# Side-chain replacements in a minibinder against an Ohtaekwangia PepSY-like protein

The target is a beta-lactamase-inhibitor-like, PepSY-like protein from Ohtaekwangia, or possibly one domain of it.

Target sequence: MKKVLSTLVLAMAVVTGASAQSSSVRIKAAEAEIPVNVLESFKRDFKGGEGEEWAILPAKLVNEEYIVSELNTQSGTKPSYYSVKIKGSNVHSEALYDTNGKLVRMKEVVKNTALPNEVRNVISKRNPGYSIVKDNEIIKEGKSTVTFYRVTILKGKEKKVITVDPHGGHLKEKKIV

Starting binder sequence: MDVAEEANELLELAKTNSYEFYERYRRFIRFVKRKKKENGLDDSELIRVKIYLRFIERYMRKR

The predicted pose of the binder on its target:
């Protein structure tokens, strides 16, 4: 008499990190961990596109990364959000879904955009002797559209990344090496 | 009109550089303008429309 051993295992929730982490940390997710209605909405919204790097995000991290307007989560209960990356040739996108399968935010990073002259002039005036070596246009989509630029500038060995609004308003600066 | 389906068809038509693309693109723009005026698009639909229009516009510039 032979018994067939069923290899059942792989209830492996590879929940990256401890699930007890309260956090601003995105949690990598297998597609099987994403609600079916979210997957169906994504396939409908981006027909022919392949989603990569699914993740589960707490509302706090969403508000920090998609600062167009805060998601209004008035209760102490923070719903999960589901992100997915969509890679293009020079546009990299990240879509954000709620638990109802609604597309609630979108971020687009456009490489090698033409900087507005106003932005270029303000950067040059504030950073004498630096030259622009790289730029990205960042478009955050929600109830409103917010555009800003992340510009890498170089002077000799001094490298900085500057975040500016469309009029050259200085939002952030980060020194690199 | 299903906005996502029409936008995807417009992207395919743009690749052929056809007269049909420009006529349908103009109709799509008029439809979106009318629906926005009527408040006939929810927030998610508005996000999708803006994204699709940017994709189409970027593709048109590459020609």
């Amino acid at each position: 008499m032979k018994k067939v051993l069923s290899t059942l295992v792989l209830a492996m929730a590879v929940v990256t990190g401890a699930s007890a982490q309260s956090s601003s940390v995105r949690i990598k997710a297998a597609e099987a961990e994403i609600p079916v209605n979210v997957l169906e909405s994504f396939k409908r919204d981006f027909k022919g596109g392949e989603g990569e790097e699914w993740a589960i995000l707490p509302a706090k991290l969403v508000n920090e990364e998609y600062i167009v307007s805060e998601l209004n989560t008035q209760s102490g209960t923070k719903p999960s959000y589901y992100s997915v990356k969509i890679k293009g040739s020079n546009v990299h996108s990240e879509a954000l879904y709620d638990t109802n399968g609604k597309l609630v935010r979108m971020k687009e990073v456009v490489k090698n955009t033409a900087l507005p002259n106003e932005v270029r002039n303000v950067i040059s005036k504030r950073n004498p002797g630096y030259s622009i070596v790289k730029d990205n246009e960042i478009i955050k989509e929600g109830k409103s559209t917010v555009t800003f630029y992340r510009v890498t500038i170089l002077k000799g060995k001094e490298k900085k990344v500057i975040t500016v609004d469309p009029h050259g308003g200085h939002l952030k600066e980060k020194k690199i090496v | 009109m299903d906005v996502a389906e029409e936008a995807n068809e417009l992207l395919e038509l743009a690749k052929t550089n056809s007269y049909e693309f420009y006529e349908r693109y103009r109709r799509f723009i008029r439809f979106v303008k009318r629906k926005k005026k009527e408040n006939g698009l929810d927030d998610s639909e508005l996000i999708r429309v803006k994204i699709y229009l940017r994709f189409i516009e970027r593709y048109m510039r590459k020609r």

Every structure and binding outcome here is a computational prediction, not a measurement.

## K50N

K50N is predicted to be roughly neutral for binding. Lys50, on the binder's third helix, lies against target Glu141, forms a salt bridge with it and hydrogen-bonds to Thr145. Asparagine gives up the charge but still touches Glu141 and hydrogen-bonds to both residues, so a neutral polar group seems an adequate substitute. The starting design remains the baseline.

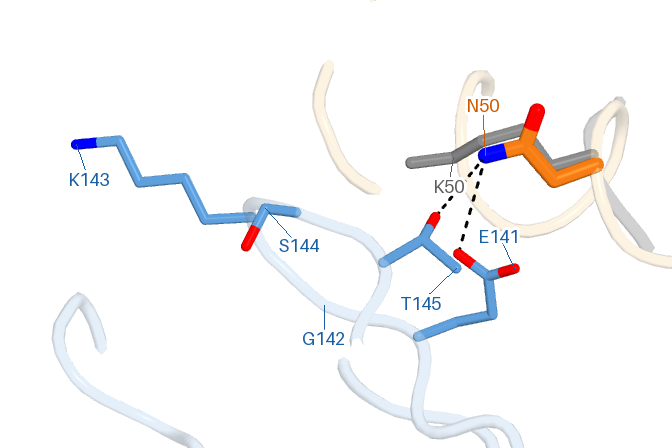
K50N beside target Glu141 and Thr145, with the old side chain gray, the new one orange and target residues blue. The close-ups each come from a single predicted structure, whose polar contacts are dashed; some don't hold up in repeat predictions, and the text doesn't count them.

## F55W

Predicted affinity after F55W is greatly improved. Phe55, on the same helix, only grazes target Ser93. The larger indole reaches Phe46 and Ile86 and hydrogen-bonds to Glu108, while binder Ile51 gains contact with Glu141. Tryptophan probably suits this spot because it offers both a broad nonpolar face and an NH donor for the neighboring carboxylate. This mutant becomes the baseline.

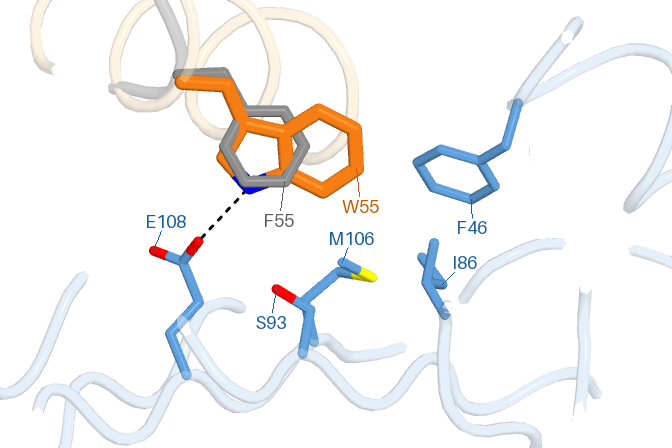
F55W with target Phe46, Ile86, Ser93 and Glu108.

## K50M

With K50M in place, the binder is expected to bind less well. In the current baseline, Lys50 pairs with target Glu141 and hydrogen-bonds to the Gly142 backbone. Methionine has similar reach but merely brushes Glu141 and Thr145. Since asparagine was tolerated in the starting design, the likely requirement is hydrogen bonding more than charge or length. Lys50 stays.

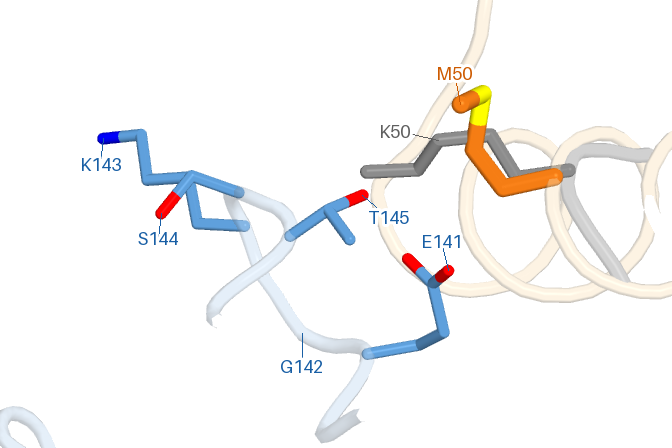
K50M near target Glu141, Gly142 and Thr145.

## S44F

S44F is of interest because it sharply impairs predicted binding. Binder Ser44, early in the third helix, sits against target Lys102 and hydrogen-bonds to the Leu103 backbone. Phenylalanine touches Lys102 and Val104 but loses that bond.

Elsewhere, binder Trp55 gains target Met106, but binder Ile47 loses Met106 and Glu141, and the salt bridge from binder Asp2 to target Lys47 disappears. The bulky ring may disturb how the helix sits. Serine is retained.

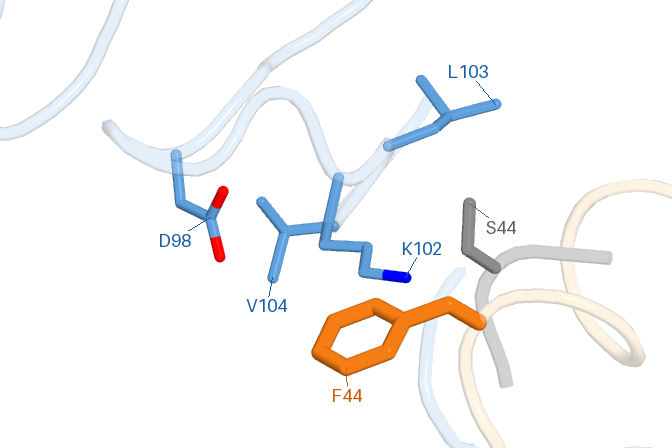
S44F with target Lys102, Leu103 and Val104.

## I47R

When I47R is introduced, the modelled complex is much weaker. Binder Ile47 nestles among target Leu103, Val104, Met106, Glu141 and Gly142. Arginine keeps most of these neighbors and hydrogen-bonds to the Leu103 and Gly142 backbones, but it loses Met106 and brings its charge close to target Arg105.

Binder Trp55 exchanges Ile86 for contact with Met106 and Glu108, Ile51 loses Glu108, and the Asp2 salt bridge breaks. Repulsion and a poorer nonpolar fit probably outweigh the new hydrogen bonds, and the baseline stands.

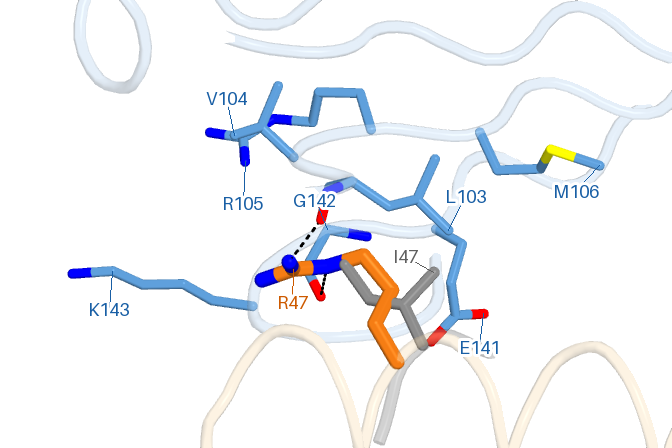
I47R among target Leu103, Val104, Arg105, Met106 and Gly142.

## Y52H

Y52H is computed to be about neutral for binding. Binder Tyr52 hydrogen-bonds to the backbone of target Asp45 and leans on Phe46, and histidine preserves only the hydrogen bond. Binder Ile47 also loses Glu141, Arg48 loses Leu103, and Asp2 parts from target Lys47. These contacts seem dispensable as long as a polar ring still reaches Asp45. With nothing gained, Tyr52 stays.

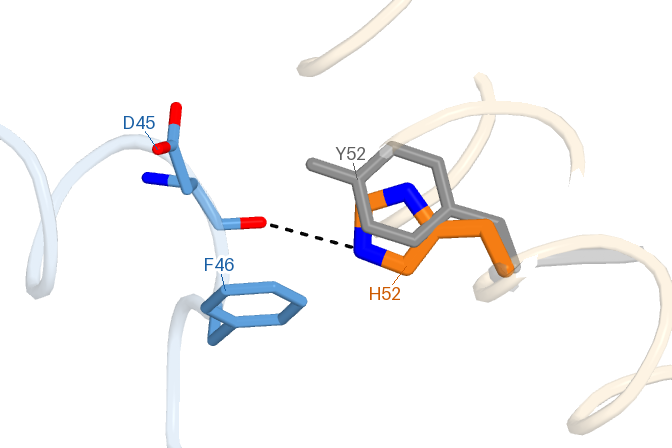
Y52H next to target Asp45 and Phe46.

## I47F

Modelled affinity after I47F is greatly reduced. Phenylalanine touches everything isoleucine did and adds target Arg105, so its own contacts do not explain the drop. Farther along the helix, Trp55 gains target Met106, but Ile51 loses Glu108 and Tyr52 loses Phe46. The Asp2 salt bridge goes too. Perhaps the ring is too large to fit without shifting its neighbors. Ile47 is kept.

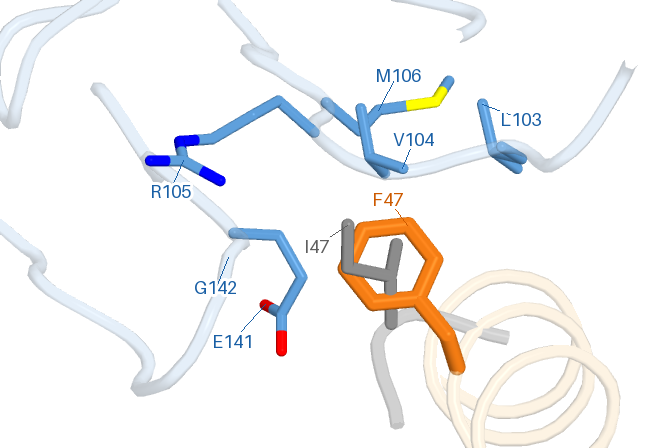
I47F with target Leu103, Val104, Arg105 and Met106.

## S44P

With S44P, the binder is predicted to hold the target less tightly. Proline stays against target Lys102, but it has neither a hydroxyl nor a backbone NH to donate, and the hydrogen bond to Leu103 is gone. Phenylalanine loses the same bond, which suggests that it matters, with bulk perhaps explaining the heavier penalty for that mutant. The baseline is unchanged.

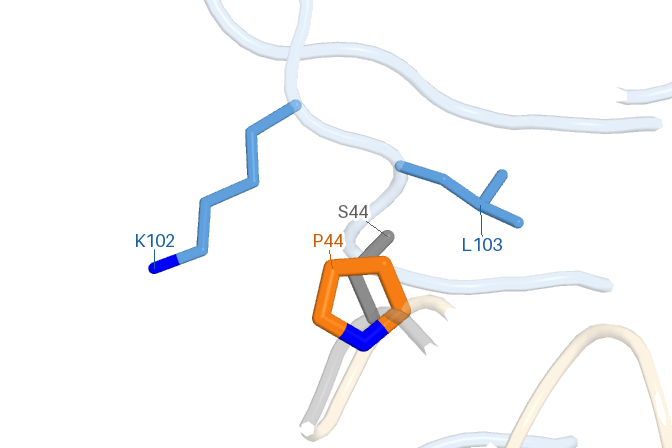
S44P beside target Lys102 and Leu103.

## I47M

I47M deserves a look, since it lowers predicted affinity. Methionine retains isoleucine's partners and also reaches target Arg105, while binder Lys50 no longer rests against Glu141. The penalty is smaller than for arginine or phenylalanine, as might be expected of a flexible nonpolar chain. Still, the site appears to prefer isoleucine's compact, branched shape, and the replacement is dropped.

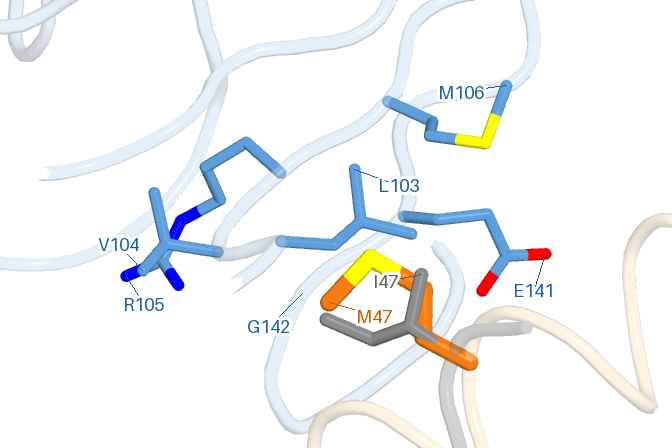
I47M among target Leu103, Val104, Arg105, Met106 and Glu141.

## R58Y

When R58Y is introduced, the predicted complex is weaker. Arg58, near the end of the binder's third helix, lies against target Val91 and forms a salt bridge with Glu108. Tyrosine keeps only the Val91 contact. Binder Arg54 settles against Glu141 and Trp55 gains a hydrogen bond to Ser93, but these apparently do not make up for the lost ion pair. Arg58 remains.

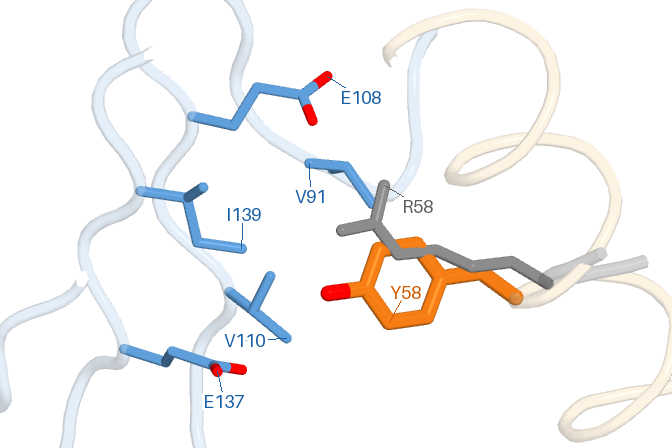
R58Y with target Val91 and Glu108.

## D43P

D43P is expected to be essentially neutral for binding. Binder Asp43 touches target Lys143, whereas proline makes no persistent contact with the target. That contact probably contributes little, and proline is often easy to accommodate at the start of a helix, where this residue sits. The mutant offers no clear advantage and is not carried forward.

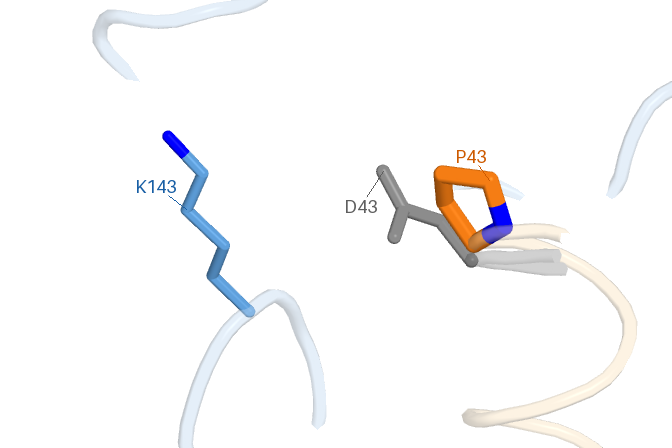
D43P near target Lys143.

## D2W

Computed affinity after D2W is reduced. Asp2, in the binder's N-terminal loop, forms a salt bridge with target Lys47, and tryptophan finds no stable partner in its place. Losing the bridge is unlikely to be the whole explanation, because the Y52H mutant loses it without a clear penalty. A large nonpolar group left without a partner may carry its own cost. Asp2 is kept.

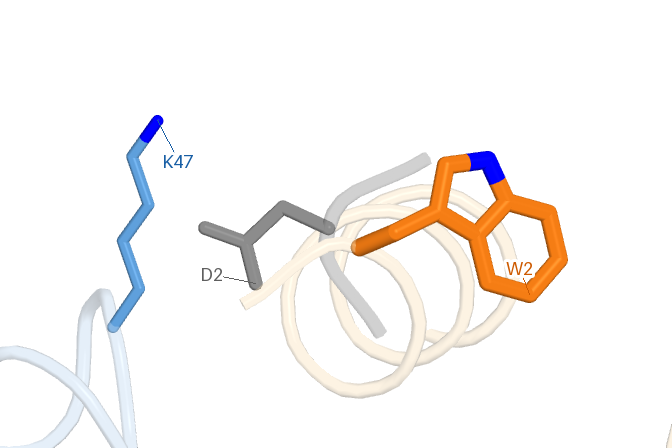
D2W near target Lys47.

## I51M

With I51M in place, the model points to poorer binding. Binder Ile51 contacts target Met106, Glu108 and Glu141. Methionine leaves Glu141 and extends toward Phe46 and Val91.

Its neighbors on the binder rearrange: Trp55 trades Phe46 and Ile86 for Val91, Tyr52 loses Phe46, Arg48 gains it, and Arg58 reaches Val110. The longer side chain seems to compete for the surface that tryptophan uses so well. The baseline keeps Ile51.

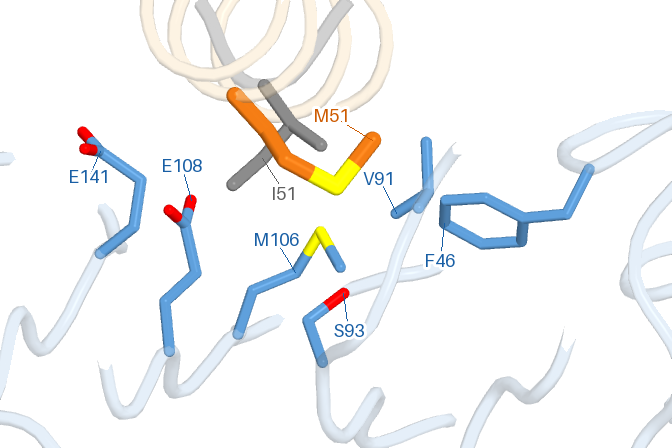
I51M with target Phe46, Val91, Met106, Glu108 and Glu141.

## R54D

R54D is notable for a large loss in predicted binding. Arg54, on the binder's third helix, forms salt bridges with target Glu108 and Glu141 and lies against Ile139. The mutant cannot be placed reliably on the target, so its contacts cannot be read. A short acidic side chain would be expected to repel the glutamates that arginine links. Arg54 stays.

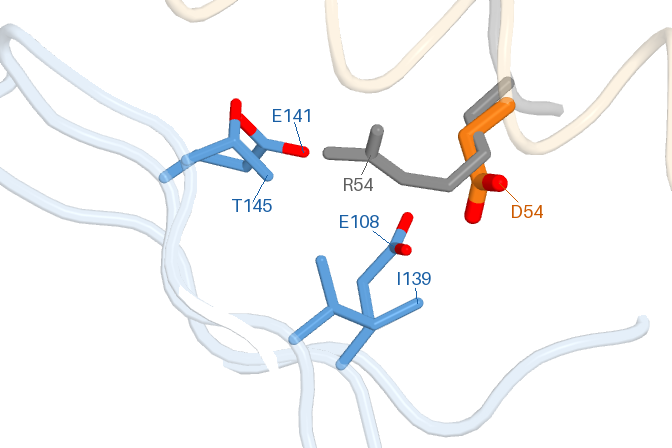
R54D with target Glu108, Ile139 and Glu141.

## I47N

When I47N is introduced, the complex is predicted to be far weaker. No trustworthy binding arrangement emerges, so any explanation rests on the baseline, where isoleucine meets target Leu103, Val104 and Met106. Asparagine is similar in size but polar, and would probably be poorly satisfied there. Taken with the other replacements of binder Ile47, this suggests that both shape and nonpolar character matter. Isoleucine is retained.

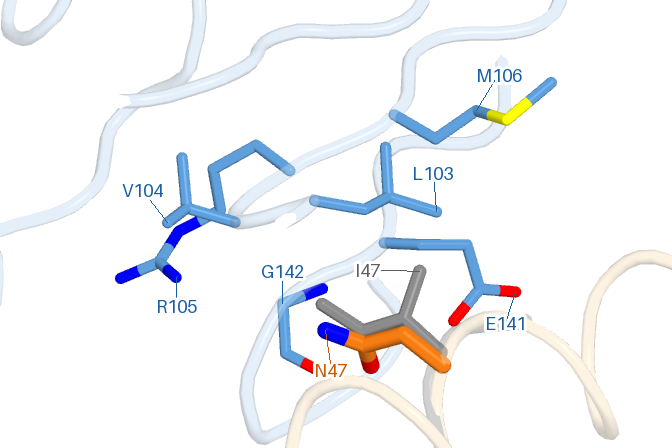
I47N among target Leu103, Val104 and Met106.

## N8D

N8D comes out roughly neutral for predicted binding. Asn8, on the binder's first helix, only skims target Lys47 and Gly48. Aspartate makes firmer contact with that lysine, and binder Trp55 gains a hydrogen bond to Ser93, but Asp2 loses its salt bridge. One acidic residue may simply be taking over from another at Lys47. The baseline does not change.

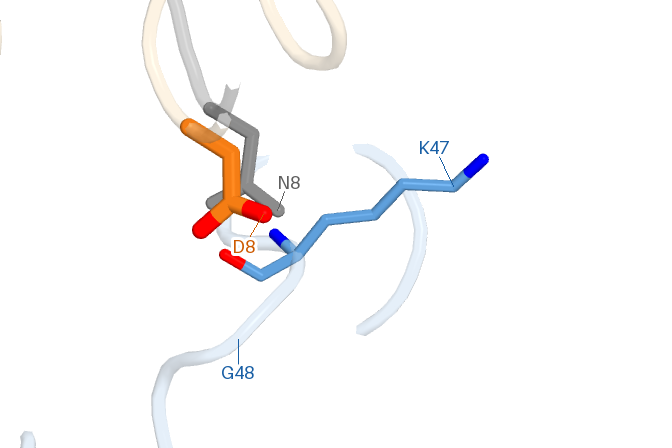
N8D beside target Lys47 and Gly48.

## R54P

Expected affinity after R54P is sharply reduced. As with aspartate, the mutant has no dependable placement on the target. Proline cannot reproduce arginine's salt bridges to target Glu108 and Glu141, and it is likely to distort the middle of the helix. Either replacement could do harm in its own way, but both remove the arginine, which is consistent with its being an anchor. It stays in the baseline.

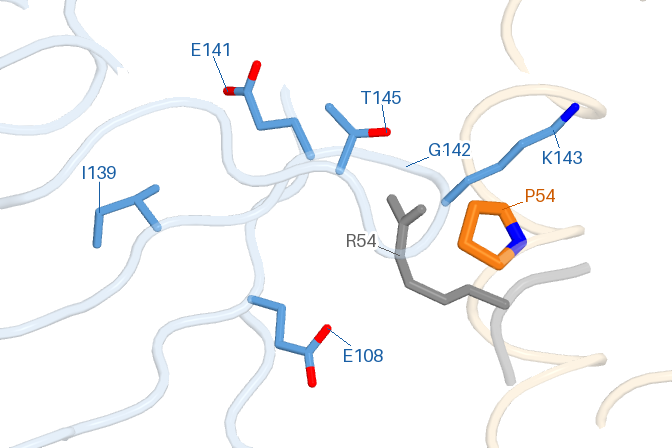
R54P with target Glu108, Ile139 and Glu141.

## R48L

With R48L, the binder is predicted to bind the target better. Arg48, on the third helix, touches target Asp45 and Leu103 and forms a salt bridge with the aspartate. Leucine gives up the bridge, stays in contact with both residues and adds Phe46. Nonpolar packing between Phe46 and Leu103 appears to be worth more here than the ion pair. R48L joins F55W in the baseline.

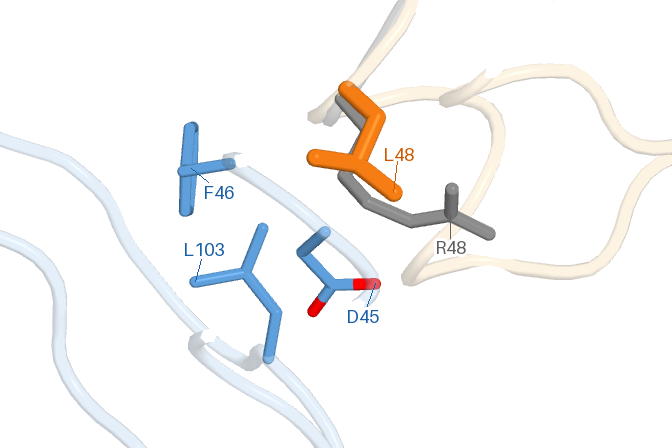
R48L with target Asp45, Phe46 and Leu103.

## A4R

A4R is instructive in that it hardly moves predicted binding. Ala4, on the binder's first helix, rests against target Asp45. Arginine keeps that contact and adds a salt bridge, but it also presses against the like-charged target Arg44. Attraction and repulsion may roughly cancel, and the replacement is not adopted.

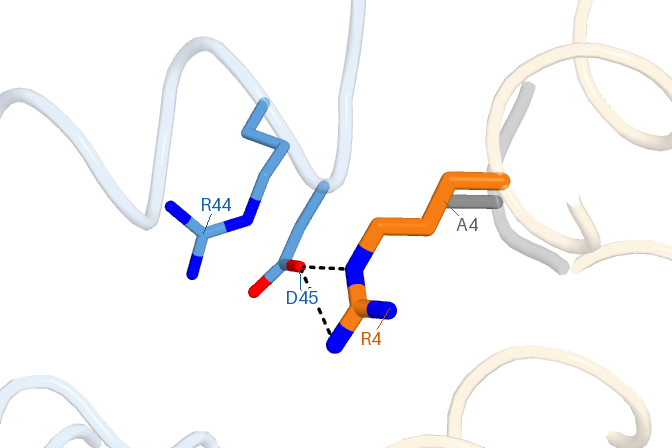
A4R beside target Arg44 and Asp45.

## The resulting design

The best design overall is R48L/F55W. Its interface is modelled with confidence, and its predicted binding is far better than that of the starting design.

Final binder sequence: MDVAEEANELLELAKTNSYEFYERYRRFIRFVKRKKKENGLDDSELILVKIYLRWIERYMRKR

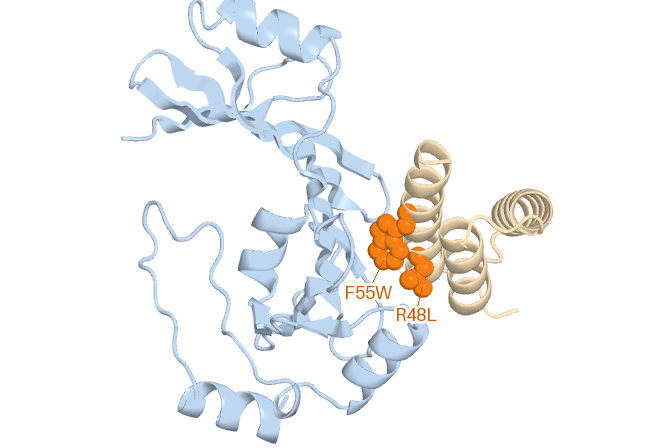
The whole final complex, with the target pale blue, the binder pale orange and the side chains that differ from the start as orange spheres.

## What this target wants from a binder

The predictions favor an interface carried by the binder's third helix, with a closely fitted nonpolar center. Binder position 47 prefers isoleucine against target Leu103, Val104 and Met106, and position 51 does better with isoleucine than methionine. Leucine at 48 engages target Phe46 and Leu103. Tryptophan at 55, the largest predicted gain, covers Phe46 and Ile86 while hydrogen-bonding to Glu108.

Around that center, the models favor specific polar partners. Arginine at binder position 54 spans target Glu108 and Glu141, and arginine at 58 also pairs with Glu108. Position 50 needs a hydrogen-bonding side chain, such as lysine or asparagine, facing Glu141. Position 44 suits a small serine that bonds to the Leu103 backbone, and 52 accepts tyrosine or histidine reaching the Asp45 backbone. Binder positions 4, 8 and 43 each tolerate the replacement tried, while position 2 prefers aspartate to tryptophan.

The predictions argue against bulky, charged or polar side chains at binder position 47, phenylalanine or proline at 44, methionine at 50 or 51, and removal of the arginines at 54 and 58. Added contacts do not guarantee better predicted binding, especially when they dislodge a well-placed neighbor or bring positive charge close to target Arg44 or Arg105.